Designing a nanobody against a bacterial Ig-like domain

This site on the Ig-like domain-containing protein of Brevibacillus reuszeri mixes exposed backbone, aromatic rings and charged side chains. A binder must cover the greasy parts while replacing the hydrogen bonds that the polar parts make with water. All structures and binding effects here are computed, and none is measured.

Target: MKMEKMLVTMLLATILTMGCSNPEPPALTNPSTYGELPSKGTEQDLQVEMSMPKKNYAAGTEKVSIEVKNHGSVQLLYGLAYQVEKREQGTWYAVPFQPNTAFVDIGIIVEPNHIRDEEMNLKMLDYPMTNGEYRIIKSFYLKGRELTLATYFTIGGETNANP

Starting nanobody: EVQLLESGGGLVQPGGSLRLSCAASGRTSSLIATGWFRQAPGKGREFVATIDLIYNSKYYGDSVKGRFTISRDNSKNTAYLQMNSLRAEDTAVYYCAATTRRGTYLTRPEDFDYWGQGTQVTVSS

Structure prediction before any mutation:
Amino acid sequence: MKMEKMLVTMLLATILTMGCSNPEPPALTNPSTYGELPSKGTEQDLQVEMSMPKKNYAAGTEKVSIEVKNHGSVQLLYGLAYQVEKREQGTWYAVPFQPNTAFVDIGIIVEPNHIRDEEMNLKMLDYPMTNGEYRIIKSFYLKGRELTLATYFTIGGETNANP
Amino acid sequence: EVQLLESGGGLVQPGGSLRLSCAASGRTSSLIATGWFRQAPGKGREFVATIDLIYNSKYYGDSVKGRFTISRDNSKNTAYLQMNSLRAEDTAVYYCAATTRRGTYLTRPEDFDYWGQGTQVTVSS
Repeated sequence: MKMEKMLVTMLLATILTMGCSNPEPPALTNPSTYGELPSKGTEQDLQVEMSMPKKNYAAGTEKVSIEVKNHGSVQLLYGLAYQVEKREQGTWYAVPFQPNTAFVDIGIIVEPNHIRDEEMNLKMLDYPMTNGEYRIIKSFYLKGRELTLATYFTIGGETNANP
Repeated sequence: EVQLLESGGGLVQPGGSLRLSCAASGRTSSLIATGWFRQAPGKGREFVATIDLIYNSKYYGDSVKGRFTISRDNSKNTAYLQMNSLRAEDTAVYYCAATTRRGTYLTRPEDFDYWGQGTQVTVSS
């Protein structure tokens, strides 16, 4: 096997440190196909905000909560599905679901100026949810248009206040 | 370019079962989802099931939940649709579909770039 470049310095350093096999959390291998994602957005008459009342969770937390707020003038329609990503070394990575996880394709409606709370069961993920930065991703739909938003949280060791 | 080939269709009595297969070939490493749609005569393509290959989540149409199961064998680039408790209204041409485009729900035909030729499923006594 060949080591090809100085860019491989971090990869090579990782390889050199592999002299000690230890039990580490499974690596996330699929980089996000999203870029930066806003927590609120507008598409036609749709105005949506996703937020988390609590943004910092203890290690071992099994559930997190989000709010979906309809600031627009029309009914907001979306589904049960969501995606979770974790930030590793400046890059967002997909967090996979357990193999038996399934969502029914049904619509959730939120009336104008109403809020819906949703609880996400982190045990549905096939990942130990180690300390770090995470985001919840959902998409919202109006007349063939799609608006994708994220809301952000942390797990573990947070000591700094965020604004 | 991705090519999809369905198999496993046929004639079955109400209450019976079939298992459809969708083998993917070509540039499959860029796929993010694969799934099944069906089309009855005179109707548009109806969403049946999707599996997200990145987040490993599964999605089912309301009319098939609890009866159909989507799965994938990554080593063979093959998706399966196990169809149990079949009813006359399940009669349709079943199409395998796949996409390289991102999306959270991927439940509309417009979300999919690649399509198989279809396999007929007929549920009749």

Numbering runs sequentially along each chain, without an antibody scheme. Every substitution is in the binder, and each variant is compared with the current lead, initially the starting nanobody.

1. Q: What is the predicted verdict on R102V in CDR3? A: Strongly detrimental. Arginine lies against target T33 and Y34 and hydrogen-bonds to the T33 backbone. With valine, no reliable complex emerges, perhaps because it is too short and nonpolar for this loop.

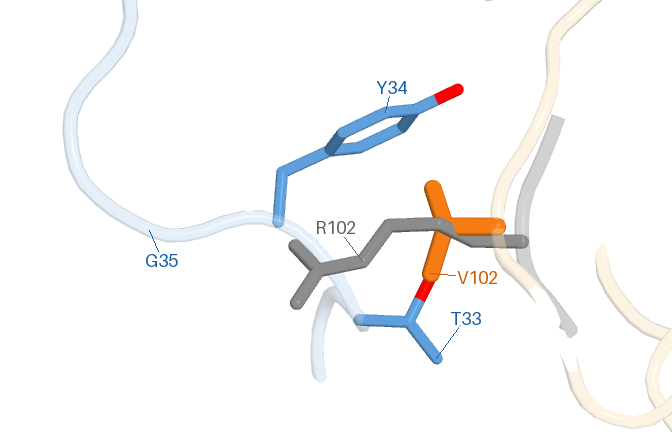
R102V near target T33 and Y34, with the old side chain gray, the new one orange and target residues blue. Each close-up shows one of several predicted models, with close polar atoms joined by dashes; the discussion ignores those that don't recur across predictions.

2. Q: Is the binder with T104V in CDR3 predicted to be weaker or stronger? A: Stronger, and it becomes the lead. Threonine touches target A81 and Q83 and hydrogen-bonds to S139. Similarly shaped valine loses that bond but adds packing against target Y82, K138 and S139, while its backbone bonds to E146. This spot appears to favor nonpolar packing over a hydroxyl.

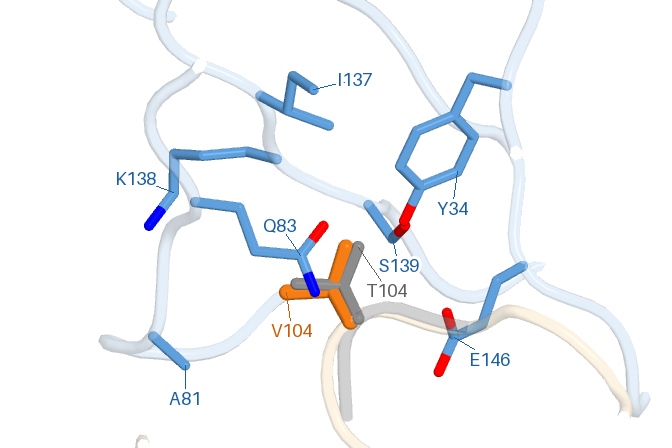
T104V among target A81, Q83, K138, S139 and E146.

3. Q: Does R102Y improve complementarity with the target? A: No, predicted binding worsens sharply. Arginine's contacts with target T33 and Y34 give way to an uncertain placement of the whole binder. A rigid ring seems a poor substitute for the flexible, charged chain.

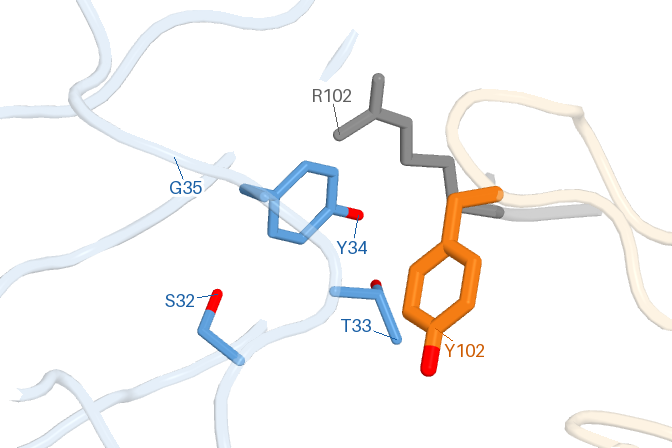
R102Y laid onto the lead's pose, near target T33 and Y34.

4. Q: Does R108S in CDR3 impair binding? A: No, predicted binding is essentially intact. Arginine only grazes target G144 and R145 in this lead, and serine makes no lasting contact, so there is probably little to lose. The lead keeps arginine.

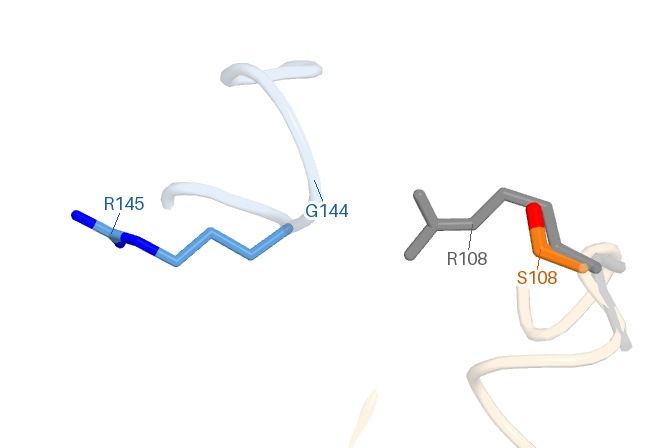
R108S beside target G144 and R145.

5. Q: What happens to binding in the Y55F variant, in CDR2? A: It is predicted to fall steeply. Tyrosine rests against target Q83, E85, A94 and F97, hydrogen-bonds to E85 and pairs backbones with F97. Phenylalanine lacks only the hydroxyl, yet yields no dependable pose, suggesting that the bond to E85 is an anchor.

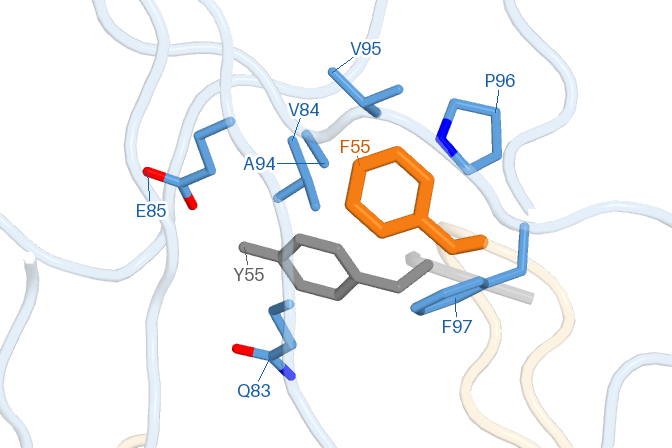
Y55F laid onto the lead's pose, near target Q83, E85, A94 and F97.

6. Q: What is the predicted verdict on Y105G in CDR3? A: Neutral, so tyrosine stays. Its ring covers target G79, A81, S139 and Y141, and it hydrogen-bonds to the G79 and S139 backbone. Glycine merely brushes A81, and binder Y55 loses its packing on target F97. Binder V104 may compensate by reaching target I137 and making a backbone hydrogen bond to Y141.

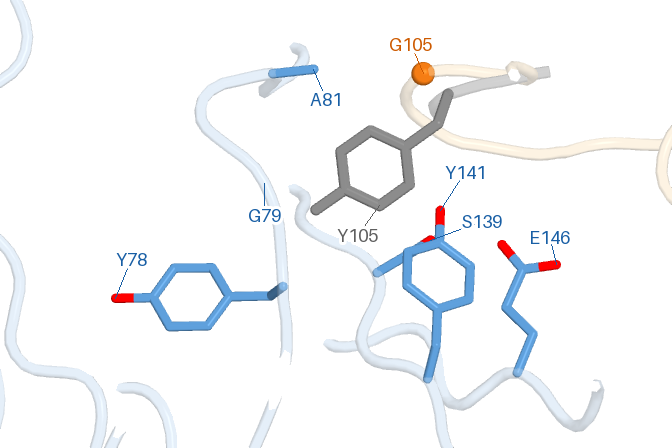
Y105G near target G79, A81, S139 and Y141.

7. Q: Is predicted binding weaker or stronger with Y55L? A: Much weaker. Leucine keeps the packing on target Q83 and F97 and the backbone pairing, but loses E85 and A94. Like phenylalanine, it cannot hydrogen-bond to the E85 carboxylate, the likely shared cause.

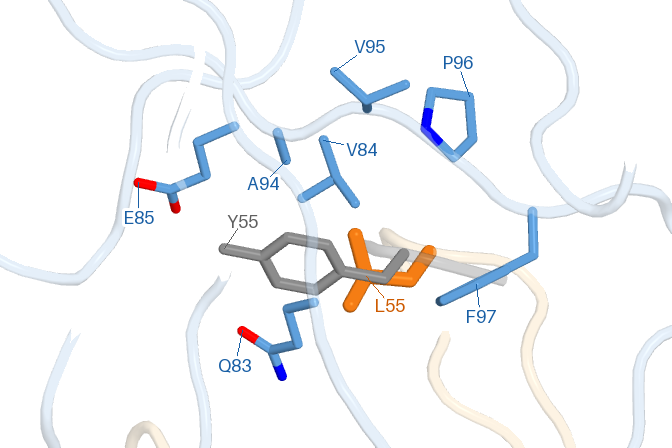
Y55L among target Q83, E85, A94 and F97.

8. Q: Does V104P improve the fit? A: No, predicted binding worsens. Proline retains target S139 and touches Y141 and E146, but leaves A81, Y82, Q83 and K138. It has no backbone NH, and the hydrogen bond to E146 disappears. Binder G103 and Y60 also lose backbone bonds, suggesting that the rigid ring disturbs more than its own position.

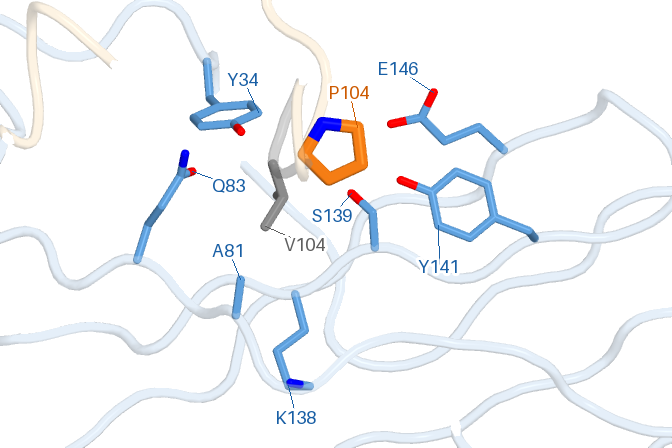
V104P near target Q83, K138, S139, Y141 and E146.

9. Q: Does G103Y in CDR3 impair binding? A: Yes, in the prediction it does. Glycine's backbone hydrogen-bonds to target Q83, whereas tyrosine only skims Q83 and E146. Binder R102 also slips off target T33, and binder V104 off K138. The bulky ring probably displaces the loop for little return.

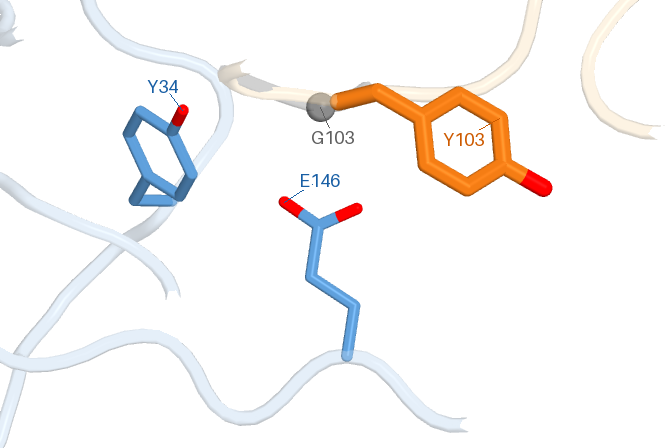
G103Y near target Y34 and E146.

10. Q: What happens to binding with D52S in CDR2? A: It is predicted to stay put, and the lead is unchanged. Aspartate hardly reaches target Q83, and serine has no persistent partner, so the position looks peripheral. A backbone bond between binder K58 and target T101 vanishes without evident cost.

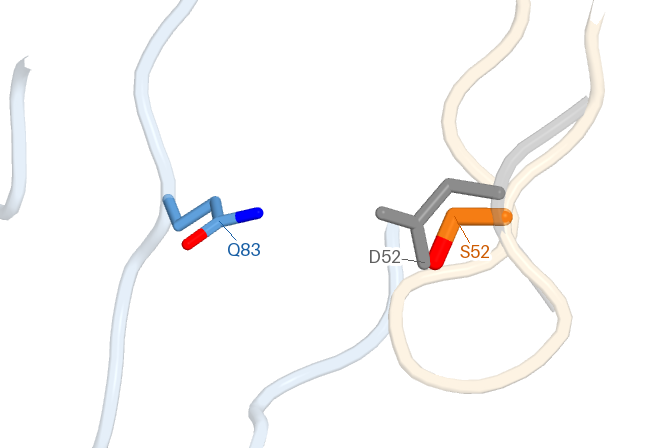
D52S beside target Q83.

11. Q: What is the predicted verdict on G103S? A: Beneficial, and serine joins V104 in the lead. Glycine's backbone bond to target Q83 is exchanged for hydrogen bonds to Y141 and E146. A small hydroxyl seems well suited to these polar partners, although binder Y55 loses packing on target F97 and binder R102 on T33.

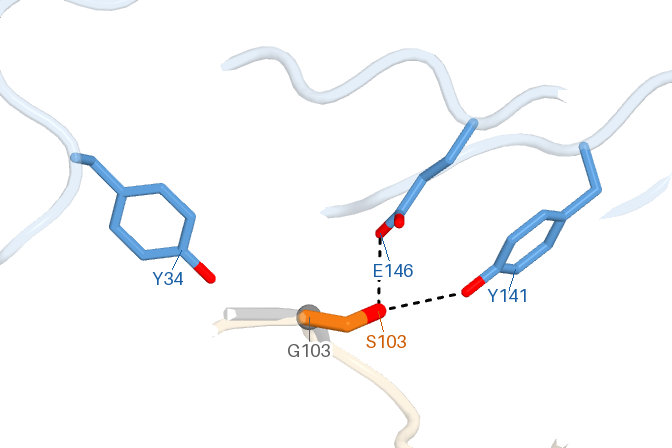
G103S near target Y141 and E146.

12. Q: Is the binder with Y105F expected to be weaker or stronger? A: Weaker. The ring still meets target G79, S139 and Y141, but loses A81 and both hydrogen bonds to the target backbone. Binder S103 loses its bond to target Y141, while binder K58 and V104 gain bonds. Since glycine is tolerated in an earlier lead, the hydroxyl may matter chiefly when a ring covers these polar backbone groups.

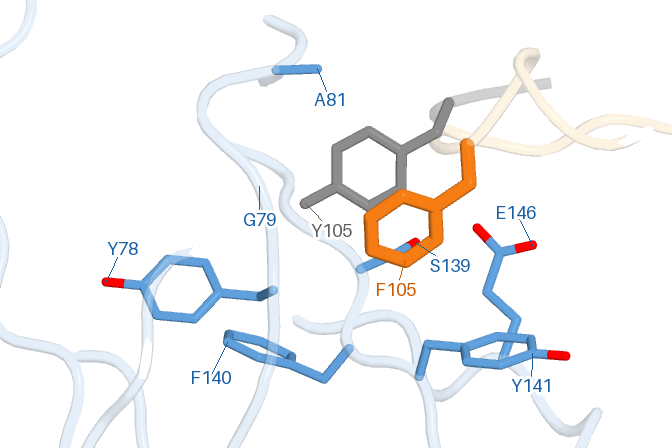
Y105F near target G79, A81, S139 and Y141.

13. Q: Does Y59N in CDR2 improve complementarity? A: Yes, predicted binding improves, and this variant becomes the lead. Tyrosine packs against target A81 and F103. Asparagine gives up A81, keeps F103, and both touches D105 and hydrogen-bonds to its backbone. The short amide apparently suits this exposed backbone, even though binder S103 loses its bond to target Y141.

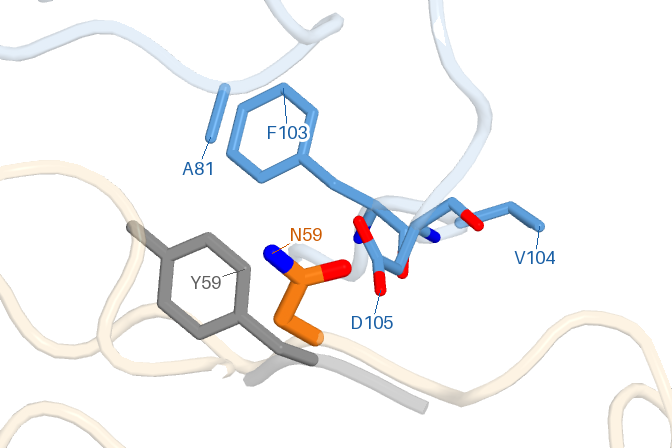
Y59N near target A81, F103 and D105.

14. Q: Does R102N impair binding? A: Yes, predicted binding drops. Arginine now touches only target Y34. Asparagine keeps that contact and adds hydrogen bonds to target T33, Y34 and Q83. Binder S103 and V104 gain contacts too, while N59 loses packing on target D105. The contacts do not readily explain the drop, though arginine's length or charge may matter.

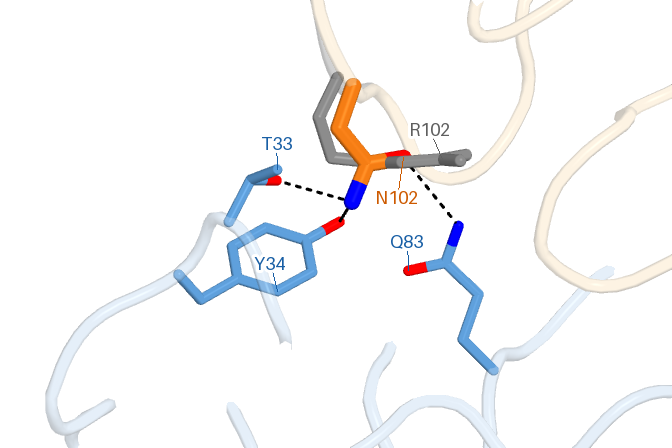
R102N near target T33, Y34 and Q83.

15. Q: What happens to binding in the S103D variant? A: It is predicted to fall sharply. Serine's hydrogen bond to target E146 is replaced by two negative charges close together. Their repulsion probably outweighs a restored backbone bond to target Q83. Binder R102 also shifts from target Y34 toward P31 and T33.

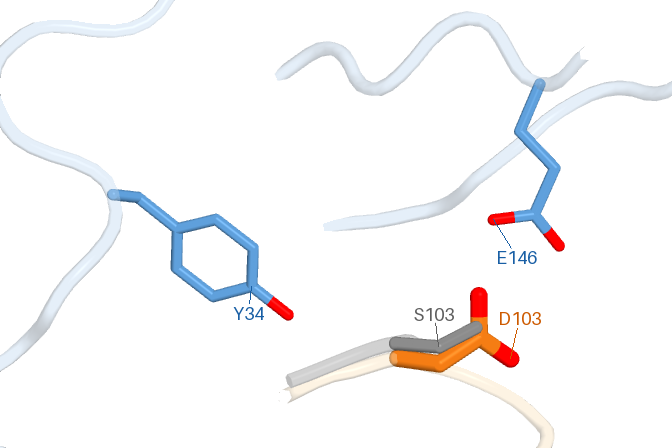
S103D near target Y34 and E146.

The best design carries T104V, G103S and Y59N. It is predicted to bind far better than the starting nanobody, with a confidently modelled interface.

Final nanobody: EVQLLESGGGLVQPGGSLRLSCAASGRTSSLIATGWFRQAPGKGREFVATIDLIYNSKNYGDSVKGRFTISRDNSKNTAYLQMNSLRAEDTAVYYCAATTRRSVYLTRPEDFDYWGQGTQVTVSS

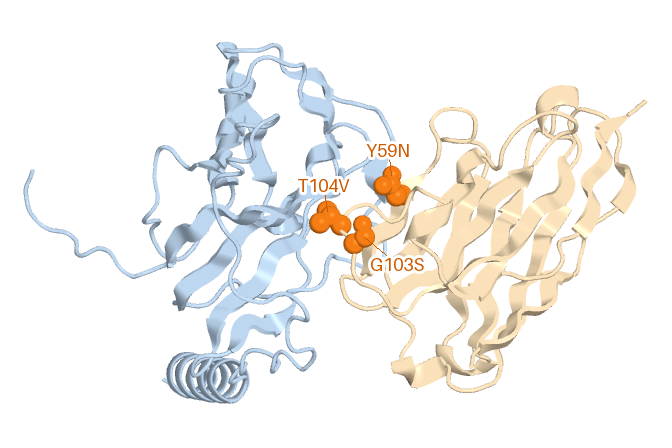
The final complex, with the target pale blue, the binder pale orange and side chains that differ from the start as orange spheres.

What does this target want? In CDR2, the predictions favor tyrosine at binder position 55, hydrogen-bonded to target E85, and a short amide at 59, facing the target D105 backbone. Binder K58 and Y60 pair backbones with target T101, F103 and D105, although neither is varied here.

In CDR3, the predictions favor arginine at 102 beside target Y34, a small hydroxyl at 103 for E146, and compact, nonpolar valine at 104 against Q83, K138 and S139. At 105, tyrosine beats phenylalanine, though glycine is tolerated. Binder positions 52 and 108 accept serine in an earlier lead, but R108 forms a salt bridge with target E146 in the final model, so that freedom may not carry over.

The predictions argue against losing the hydroxyl at binder position 55, placing valine, tyrosine or asparagine at 102, adding bulk or negative charge at 103, and using proline at 104.